# Mutating a minibinder against a Sphingomonas DUF6883 protein

The target is a DUF6883 domain-containing protein from Sphingomonas.

Target sequence: MARLSGGRLISEAKVTDYLLNPAHAVGRSKAAFFERFGFSVDRPVELLEALLAHPEANAVVDVAESAYGIKSVVQCRLDTPDGRNPCVRSVWFLETGSRLQRLVTAYPFQGG

Starting minibinder: GEEKKVIEDVKDLYPGLSEKKLKEIYKLYKKFKKRKGLKNIDELYYNPEYSKEFMKEVDEYLKKNQ

The predicted pose of the binder on its target:
């Protein structure tokens, strides 16, 4: 299975304002999930580092190509502070001509 | 709200687009959302085939509106 290539970038705002934001209309169930496994908006770097490392330990399971870039999905085990390491999908985009993968989103995955 | 989230995601998926084109792609997203019965943009990511389909629609729009 192919691994995600290139460097990785995560906007800190994506973590603090969306993934760990319980008041976010779209992201609050995700915030509850990450908080249940030990992440906290008070320590946003922990989730940043876990998501940056997620593609190193896990394979790309889906790819979508366009003229503007390549969207890649990485699955499964996310290292969590409580050690339960649940299955998560992280979504990355590589702009055409760039070597830097940008995190688009992340979500729990329970499928087979 | 959701518009801000969607525009930020579109910027991640289609870097370098003008604000005008970002707003037009947001309109395409709203039509796609209604057509597929999605609650928000995250449900697009939960179904990779929807994500691929939406990217194709955006590509077609951008080709026609260079």
């Amino acid at each position: 299975m192919a691994r995600l290539s290139g460097g990785r970038l995560i906007s800190e705002a994506k973590v603090t304002d969306y993934l760990l934001n319980p008041a976010h209309a779209v992201g609050r169930s995700k915030a509850a999930f990450f908080e249940r496994f030990g992440f906290s908006v008070d320590r946003p770097v922990e989730l940043l580092e876990a998501l940056l490392a997620h593609p190193e330990a896990n394979a790309v399971v889906d790819v979508a190509e366009s003229a503007y870039g390549i969207k890649s999905v990485v699955q499964c085990r996310l290292d969590t502070p409580d050690g339960r390491n649940p299955c998560v999908r992280s979504v990355w985009f590589l702009e055409t001509g760039s070597r830097l993968q940008r995190l688009v989103t992340a979500y729990p995955f329970q499928g087979g | 709200g959701e518009e801000k989230k969607v525009i930020e995601d579109v910027k991640d998926l289609y870097p370098g687009l003008s604000e005008k084109k970002l707003k037009e792609i947001y309109k395409l997203y709203k039509k796609f959302k209604k057509r597929k019965g999605l609650k928000n943009i995250d449900e697009l990511y939960y179904n990779p085939e929807y994500s691929k389909e939406f990217m194709k629609e955006v590509d077609e729009y951008l080709k026609k509106n260079q």

Every structure and binding effect described here is a computer prediction, not a measurement.

## Candidate 1: K5L

K5L, in the binder's first helix, is predicted to impair binding. The original lysine rests against the target's Y18 and H24. Leucine offers those rings a nonpolar surface without the charge, but the model cannot settle on how this variant docks, so there are no new contacts to explain the loss. The starting design remains the template, the best design so far and the one the next mutation is made on.

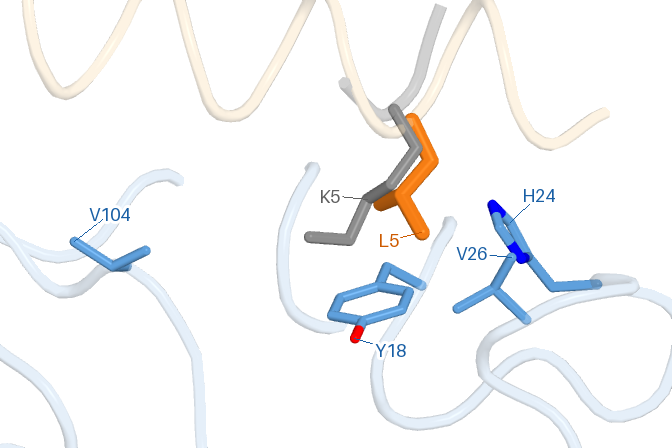
K5L with the old side chain in gray, the new one in orange and the target's Y18, H24, V26 and V104 in blue. Throughout, dashed lines are the polar contacts of just the one model drawn; the text follows the consensus of the predictions, so the two can differ.

## Candidate 2: Y45W

With Y45W in helix 3, predicted affinity falls. The binder's tyrosine lies on the target's strand residues V104 and T105 and makes a backbone hydrogen bond to Y107. Tryptophan is also aromatic, but its larger ring needs more room. No reliable complex emerges, which leaves the cause open, and the template keeps its tyrosine.

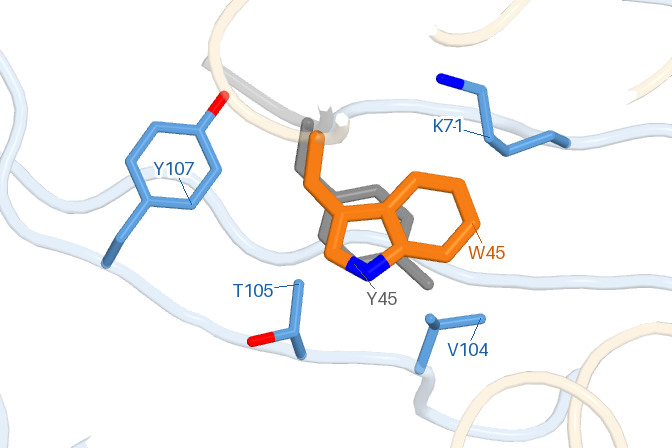
Y45W beside the target's K71, V104, T105 and Y107.

## Candidate 3: D12F

D12F, in helix 1, is expected to hurt. The aspartate forms a salt bridge with the target's K14, which an uncharged phenylalanine cannot do. The variant's placement is uncertain, so this candidate alone cannot say whether the missing charge or the bulky ring is responsible. The mutation is dropped.

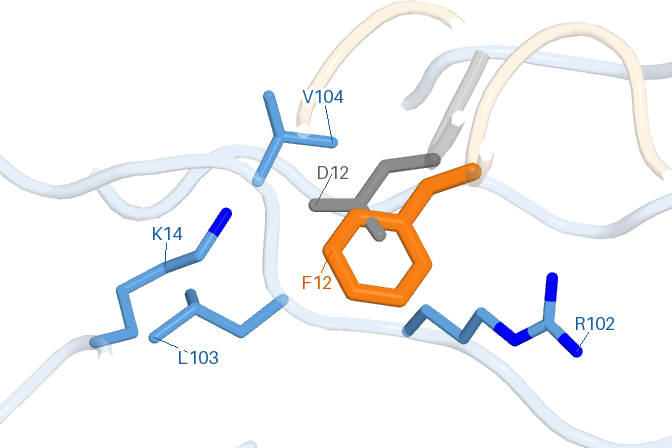
D12F laid onto the template's pose, with the target's K14, R102, L103 and V104.

## Candidate 4: D12I

D12I puts isoleucine at the same position, and predicted affinity rises sharply. The salt bridge from this residue to the target's K14 gives way to packing against R102 and V104 on a target strand.

Evidently the charge at binder position 12 is dispensable. Valine and the hydrocarbon stem of arginine make natural partners for a nonpolar residue, but phenylalanine is nonpolar too, so shape probably matters: a compact, branched side chain seems to fit where a broad ring does not. D12I becomes part of the template.

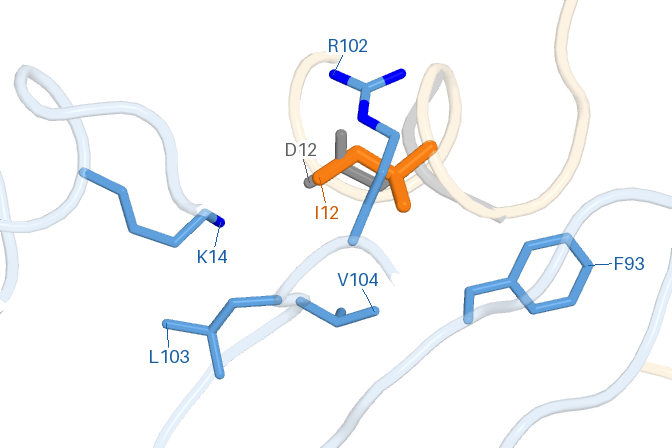
D12I among the target's K14, F93, R102, L103 and V104.

## Candidate 5: K5L

K5L is now made alongside I12, and predicted binding is improved. In this template the binder's K5 touches the target's Y18 but also sits close to the positive charge of the target's K14. Leucine nestles against the target's Y18, H24 and V26, while elsewhere the binder's D42 stops packing against the target's K30.

Relief of charge repulsion and broader nonpolar contact are plausible reasons for the gain. Since the same mutation lowers predicted affinity in the starting design, the benefit appears to depend on I12, perhaps through how helix 1 is seated. The template now carries K5L/D12I.

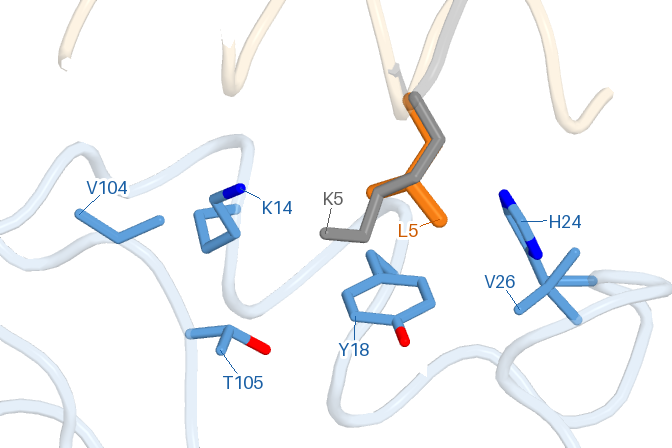
K5L near the target's K14, Y18, H24, V26, V104 and T105.

## Candidate 6: K52W

Predicted affinity decreases steeply with K52W in helix 4. The lysine pairs with the target's D62 in a salt bridge and leans on A64. Tryptophan retains only the A64 contact, although the binder's D42 regains its packing against the target's K30.

This site may prefer a flexible, positive side chain, but the effect of losing the bridge cannot be separated from that of adding a large ring. The template stays as it is.

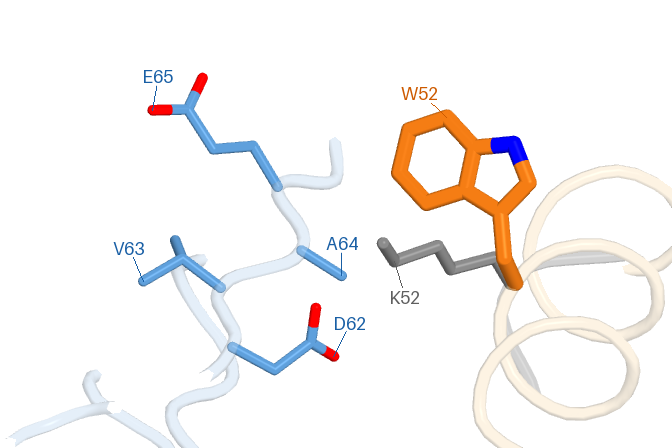
K52W next to the target's D62, V63, A64 and E65.

## Candidate 7: D42V

D42V, in helix 3, is predicted to impair binding severely. The aspartate makes a hydrogen bond to the target's Y18 and a salt bridge with its K30. Valine's side chain can do neither, and the variant has no dependable docked structure. The likely lesson is that this polar spot needs a polar partner, so D42 stays.

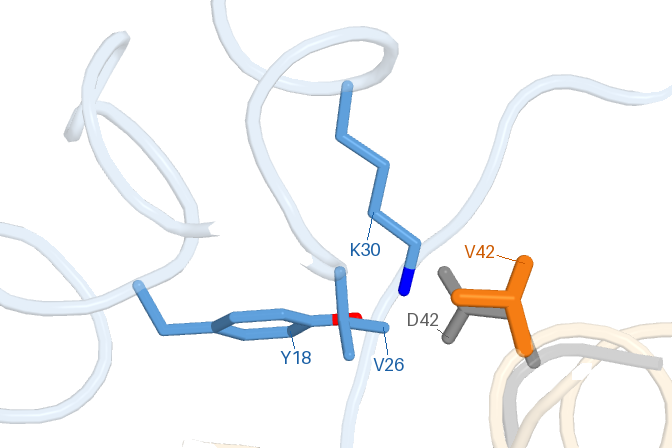
D42V superimposed on the template's pose, with the target's Y18, V26 and K30.

## Candidate 8: L5F/L13N

L5F/L13N replaces two leucines in helix 1, and predicted binding is greatly reduced. In the template, L5 lies against the target's Y18, H24 and V26, and L13 against the target's F93. Phenylalanine might crowd the first site, while asparagine brings a polar amide to a greasy contact. With both changed at once and no trustworthy pose, neither can be singled out. Both are discarded.

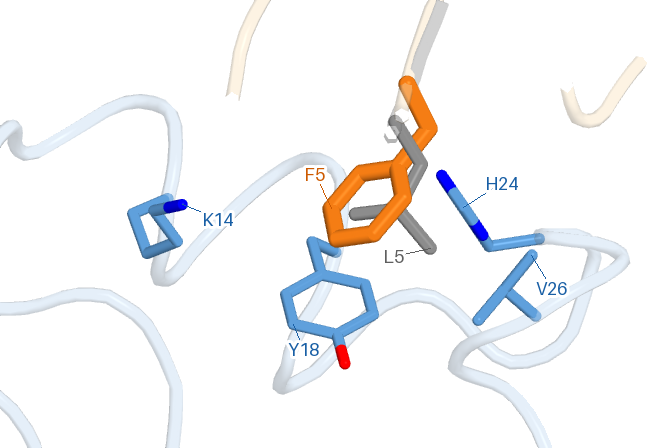
The L5F mutation with the target's K14, Y18, H24 and V26.

## Candidate 9: E2V

E2V, near the start of helix 1, is expected to hurt badly. The glutamate touches the target's V26, a reasonable partner for another valine, yet the model cannot place this variant with confidence. The contacts do not explain the result, though valine's poor helix-forming tendency could contribute. The template is unaltered.

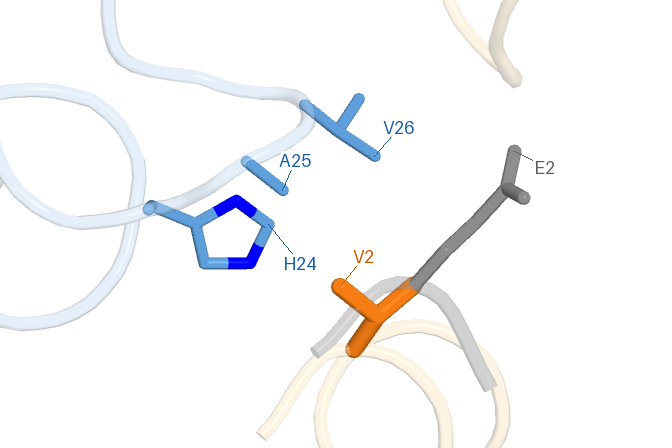
E2V beside the target's H24, A25 and V26.

## Candidate 10: N40E

With N40E, in the loop before helix 3, predicted affinity falls a long way. Asparagine sits against the target's V26, whereas glutamate only grazes it, and the binder's L5 also loses contact with the target's H24. A longer, charged side chain may disturb how the binder meets this whole target loop. N40 is retained.

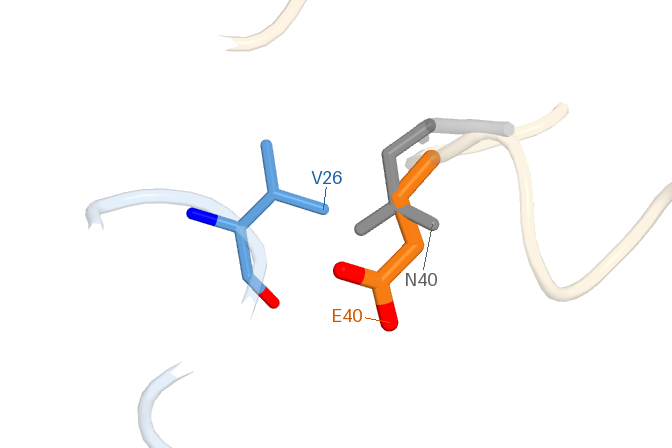
N40E and the target's V26.

## Candidate 11: E2Q/Y45W

E2Q/Y45W changes helices 1 and 3 together, and predicted affinity increases. Glutamine touches the target's V26 as glutamate did, without the charge. Tryptophan preserves tyrosine's packing against the target's V104 and T105 and its backbone hydrogen bond to Y107, but now rests against K71 instead of Y107.

Other contacts shift too. The binder's L13 reaches the target's V104, its S51 meets the target's K71, and its D59 forms a hydrogen bond to the backbone of the target's A67. Meanwhile the binder's P15 leaves the target's Y68, and its K52 loses the salt bridge to the target's D62, so that bridge appears not to be essential.

Y45W alone is predicted to hurt the starting design, and neither mutation is tested separately on this template, so the credit belongs to the pair. Both join K5L/D12I in the template.

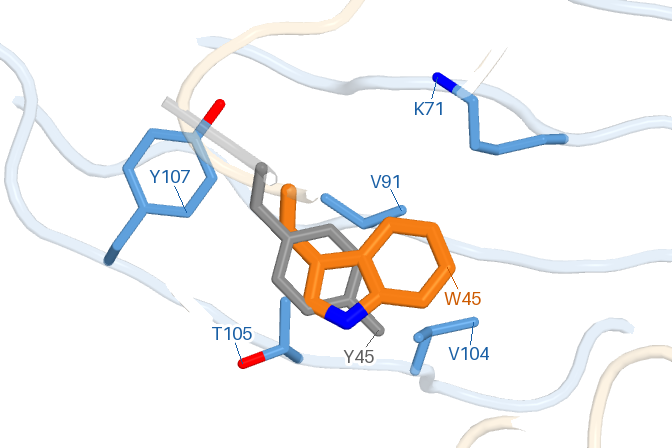
The Y45W mutation among the target's K71, V91, V104, T105 and Y107.

## Candidate 12: Y46W

Y46W enlarges the next aromatic residue in helix 3, and predicted binding is strongly reduced. Either ring lies against the target's Y107, and the binder's D42 even gains packing with the target's Y18 and K30 and a hydrogen bond to T105. However, the binder's W45 loses its backbone hydrogen bond to the target's Y107, and the binder's D59 no longer packs against the target's A67.

The bigger ring may nudge helix 3 out of its preferred position, at a cost the added contacts do not repay. The template keeps Y46.

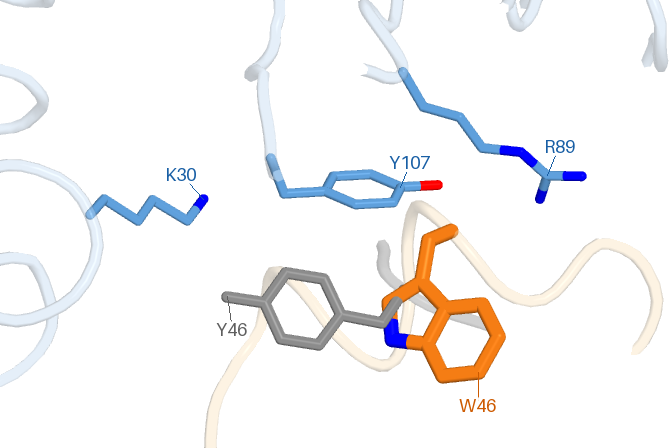
Y46W near the target's K30, R89 and Y107.

## Candidate 13: L13V

Shortening a helix 1 side chain with L13V is predicted to impair binding heavily. Leucine spans the target's F93 and V104, while valine reaches only F93. The backbone hydrogen bond between the binder's W45 and the target's Y107 disappears again, although the binder's P48 picks up a contact with the target's D62. Position 13 seems to need leucine's reach as well as its nonpolar character, and the mutation is not kept.

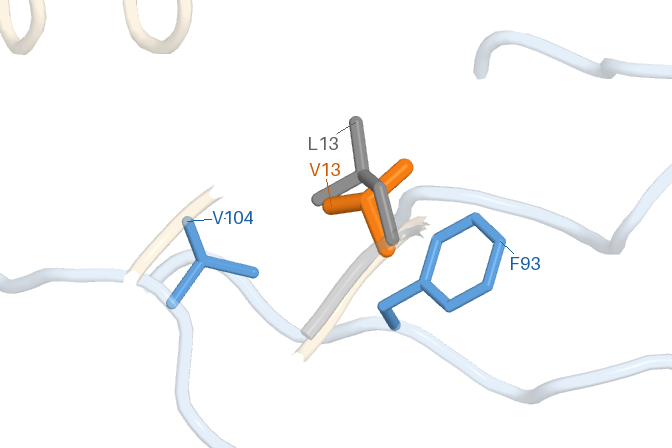
L13V facing the target's F93 and V104.

## Candidate 14: K52E

K52E reverses a charge in helix 4, and predicted affinity decreases sharply. In the current template the lysine simply rests on the target's A64. The variant yields no convincing pose, but glutamate would bring negative charge toward a target strand that already carries D62 and E65, making repulsion a plausible cause. The lysine stays.

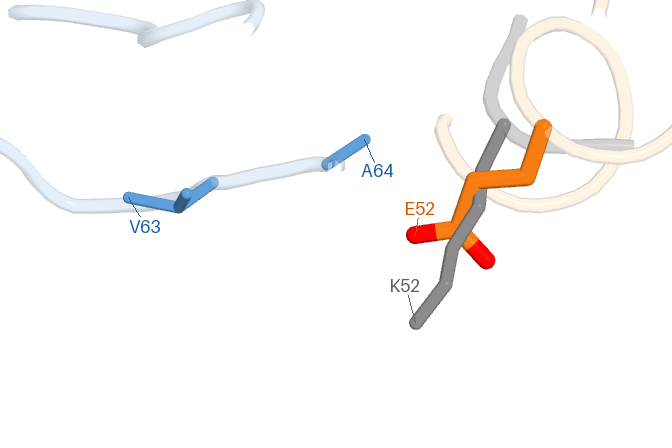
K52E beside the target's V63 and A64.

## Candidate 15: K52P

K52P is expected to hurt a great deal. Whether the contact with the target's A64 survives is unclear, because the docking is unresolved. Proline lacks the backbone amide hydrogen that a helix relies on and may distort helix 4. Like tryptophan and glutamate, it also removes a positive charge near an acidic stretch of the target, which could be the common thread. The template is left alone.

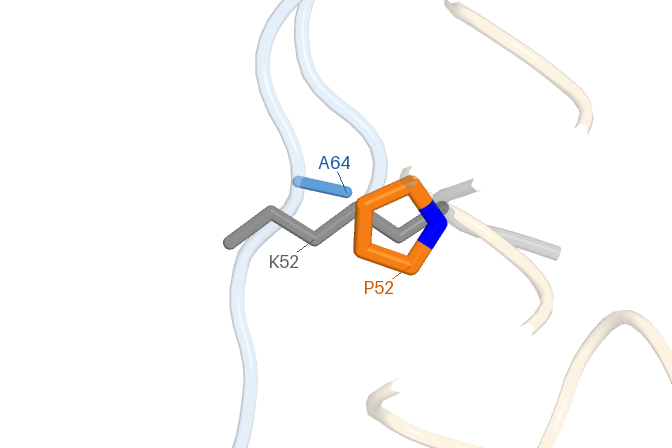
K52P and the target's A64.

## Candidate 16: D9S/Y46G

D9S/Y46G trims side chains in helices 1 and 3, and predicted affinity falls steeply. The binder's D9 makes a salt bridge with the target's K14 and presses against V104, whereas serine merely brushes V104. Glycine gives up the tyrosine's packing against the target's Y107 and makes a backbone hydrogen bond to R89 instead.

Nearby, the binder's W45 loses its packing with the target's K71 and T105, and its backbone hydrogen bond moves from Y107 to K71. The binder's D42 gains packing and a hydrogen bond with the target's T105. This suggests a less favorable seating of helix 3, but either mutation could drive the loss. Neither is carried forward.

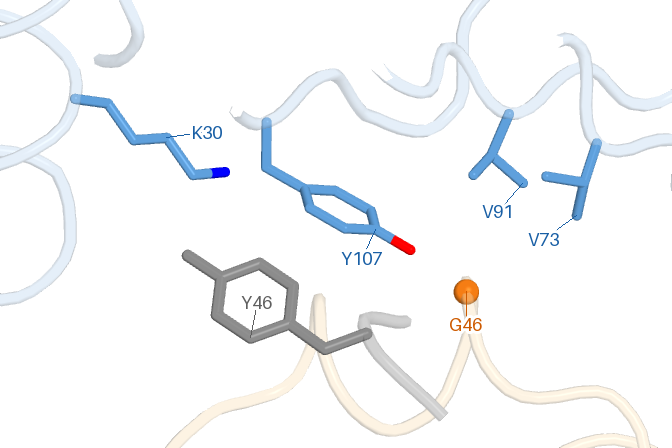
The Y46G mutation with the target's K30, V73, V91 and Y107.

## The final design: E2Q/K5L/D12I/Y45W

The best design overall is candidate 11, which carries E2Q/K5L/D12I/Y45W. Its predicted binding is greatly improved over the start, and its interface is modelled with confidence.

Final sequence: GQEKLVIEDVKILYPGLSEKKLKEIYKLYKKFKKRKGLKNIDELWYNPEYSKEFMKEVDEYLKKNQ

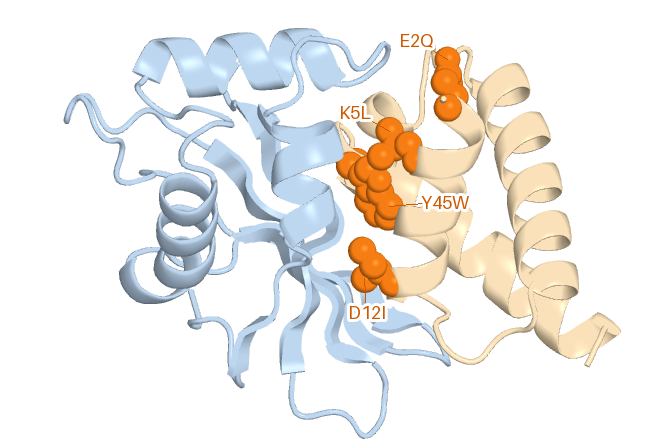
The whole final complex, with the target in pale blue, the binder in pale orange and the side chains that differ from the start as orange spheres.

## What this target wants from a binder

The predictions favor medium-sized aliphatic side chains along helix 1: L5 against the target's Y18, H24 and V26, I12 against its V104, and L13 across its F93 and V104. Isoleucine at position 12 gives the largest predicted gain, and leucine at position 5 helps only once it is present.

In helix 3, they favor aspartate at position 42 to meet the target's Y18 and K30, and tyrosine at position 46 against its Y107. Tryptophan at position 45, favored in combination with the binder's Q2, covers the target's K71, V104 and T105. Its backbone hydrogen bond to the target's Y107 looks worth protecting, since several candidates with much lower predicted affinity lose it. The preferred design also keeps N40 against the target's V26, K52 against its A64, and D9 paired with its K14, although D9 is never changed alone.

The predictions argue against phenylalanine at binder position 12, tryptophan at 46, valine at 2, 13 or 42, glutamate at 40, and tryptophan, glutamate or proline at 52. They also disfavor the pairs L5F/L13N and D9S/Y46G. Overall, they reward nonpolar side chains sized to their sites, with the charged residues at binder positions 42 and 52 left in place.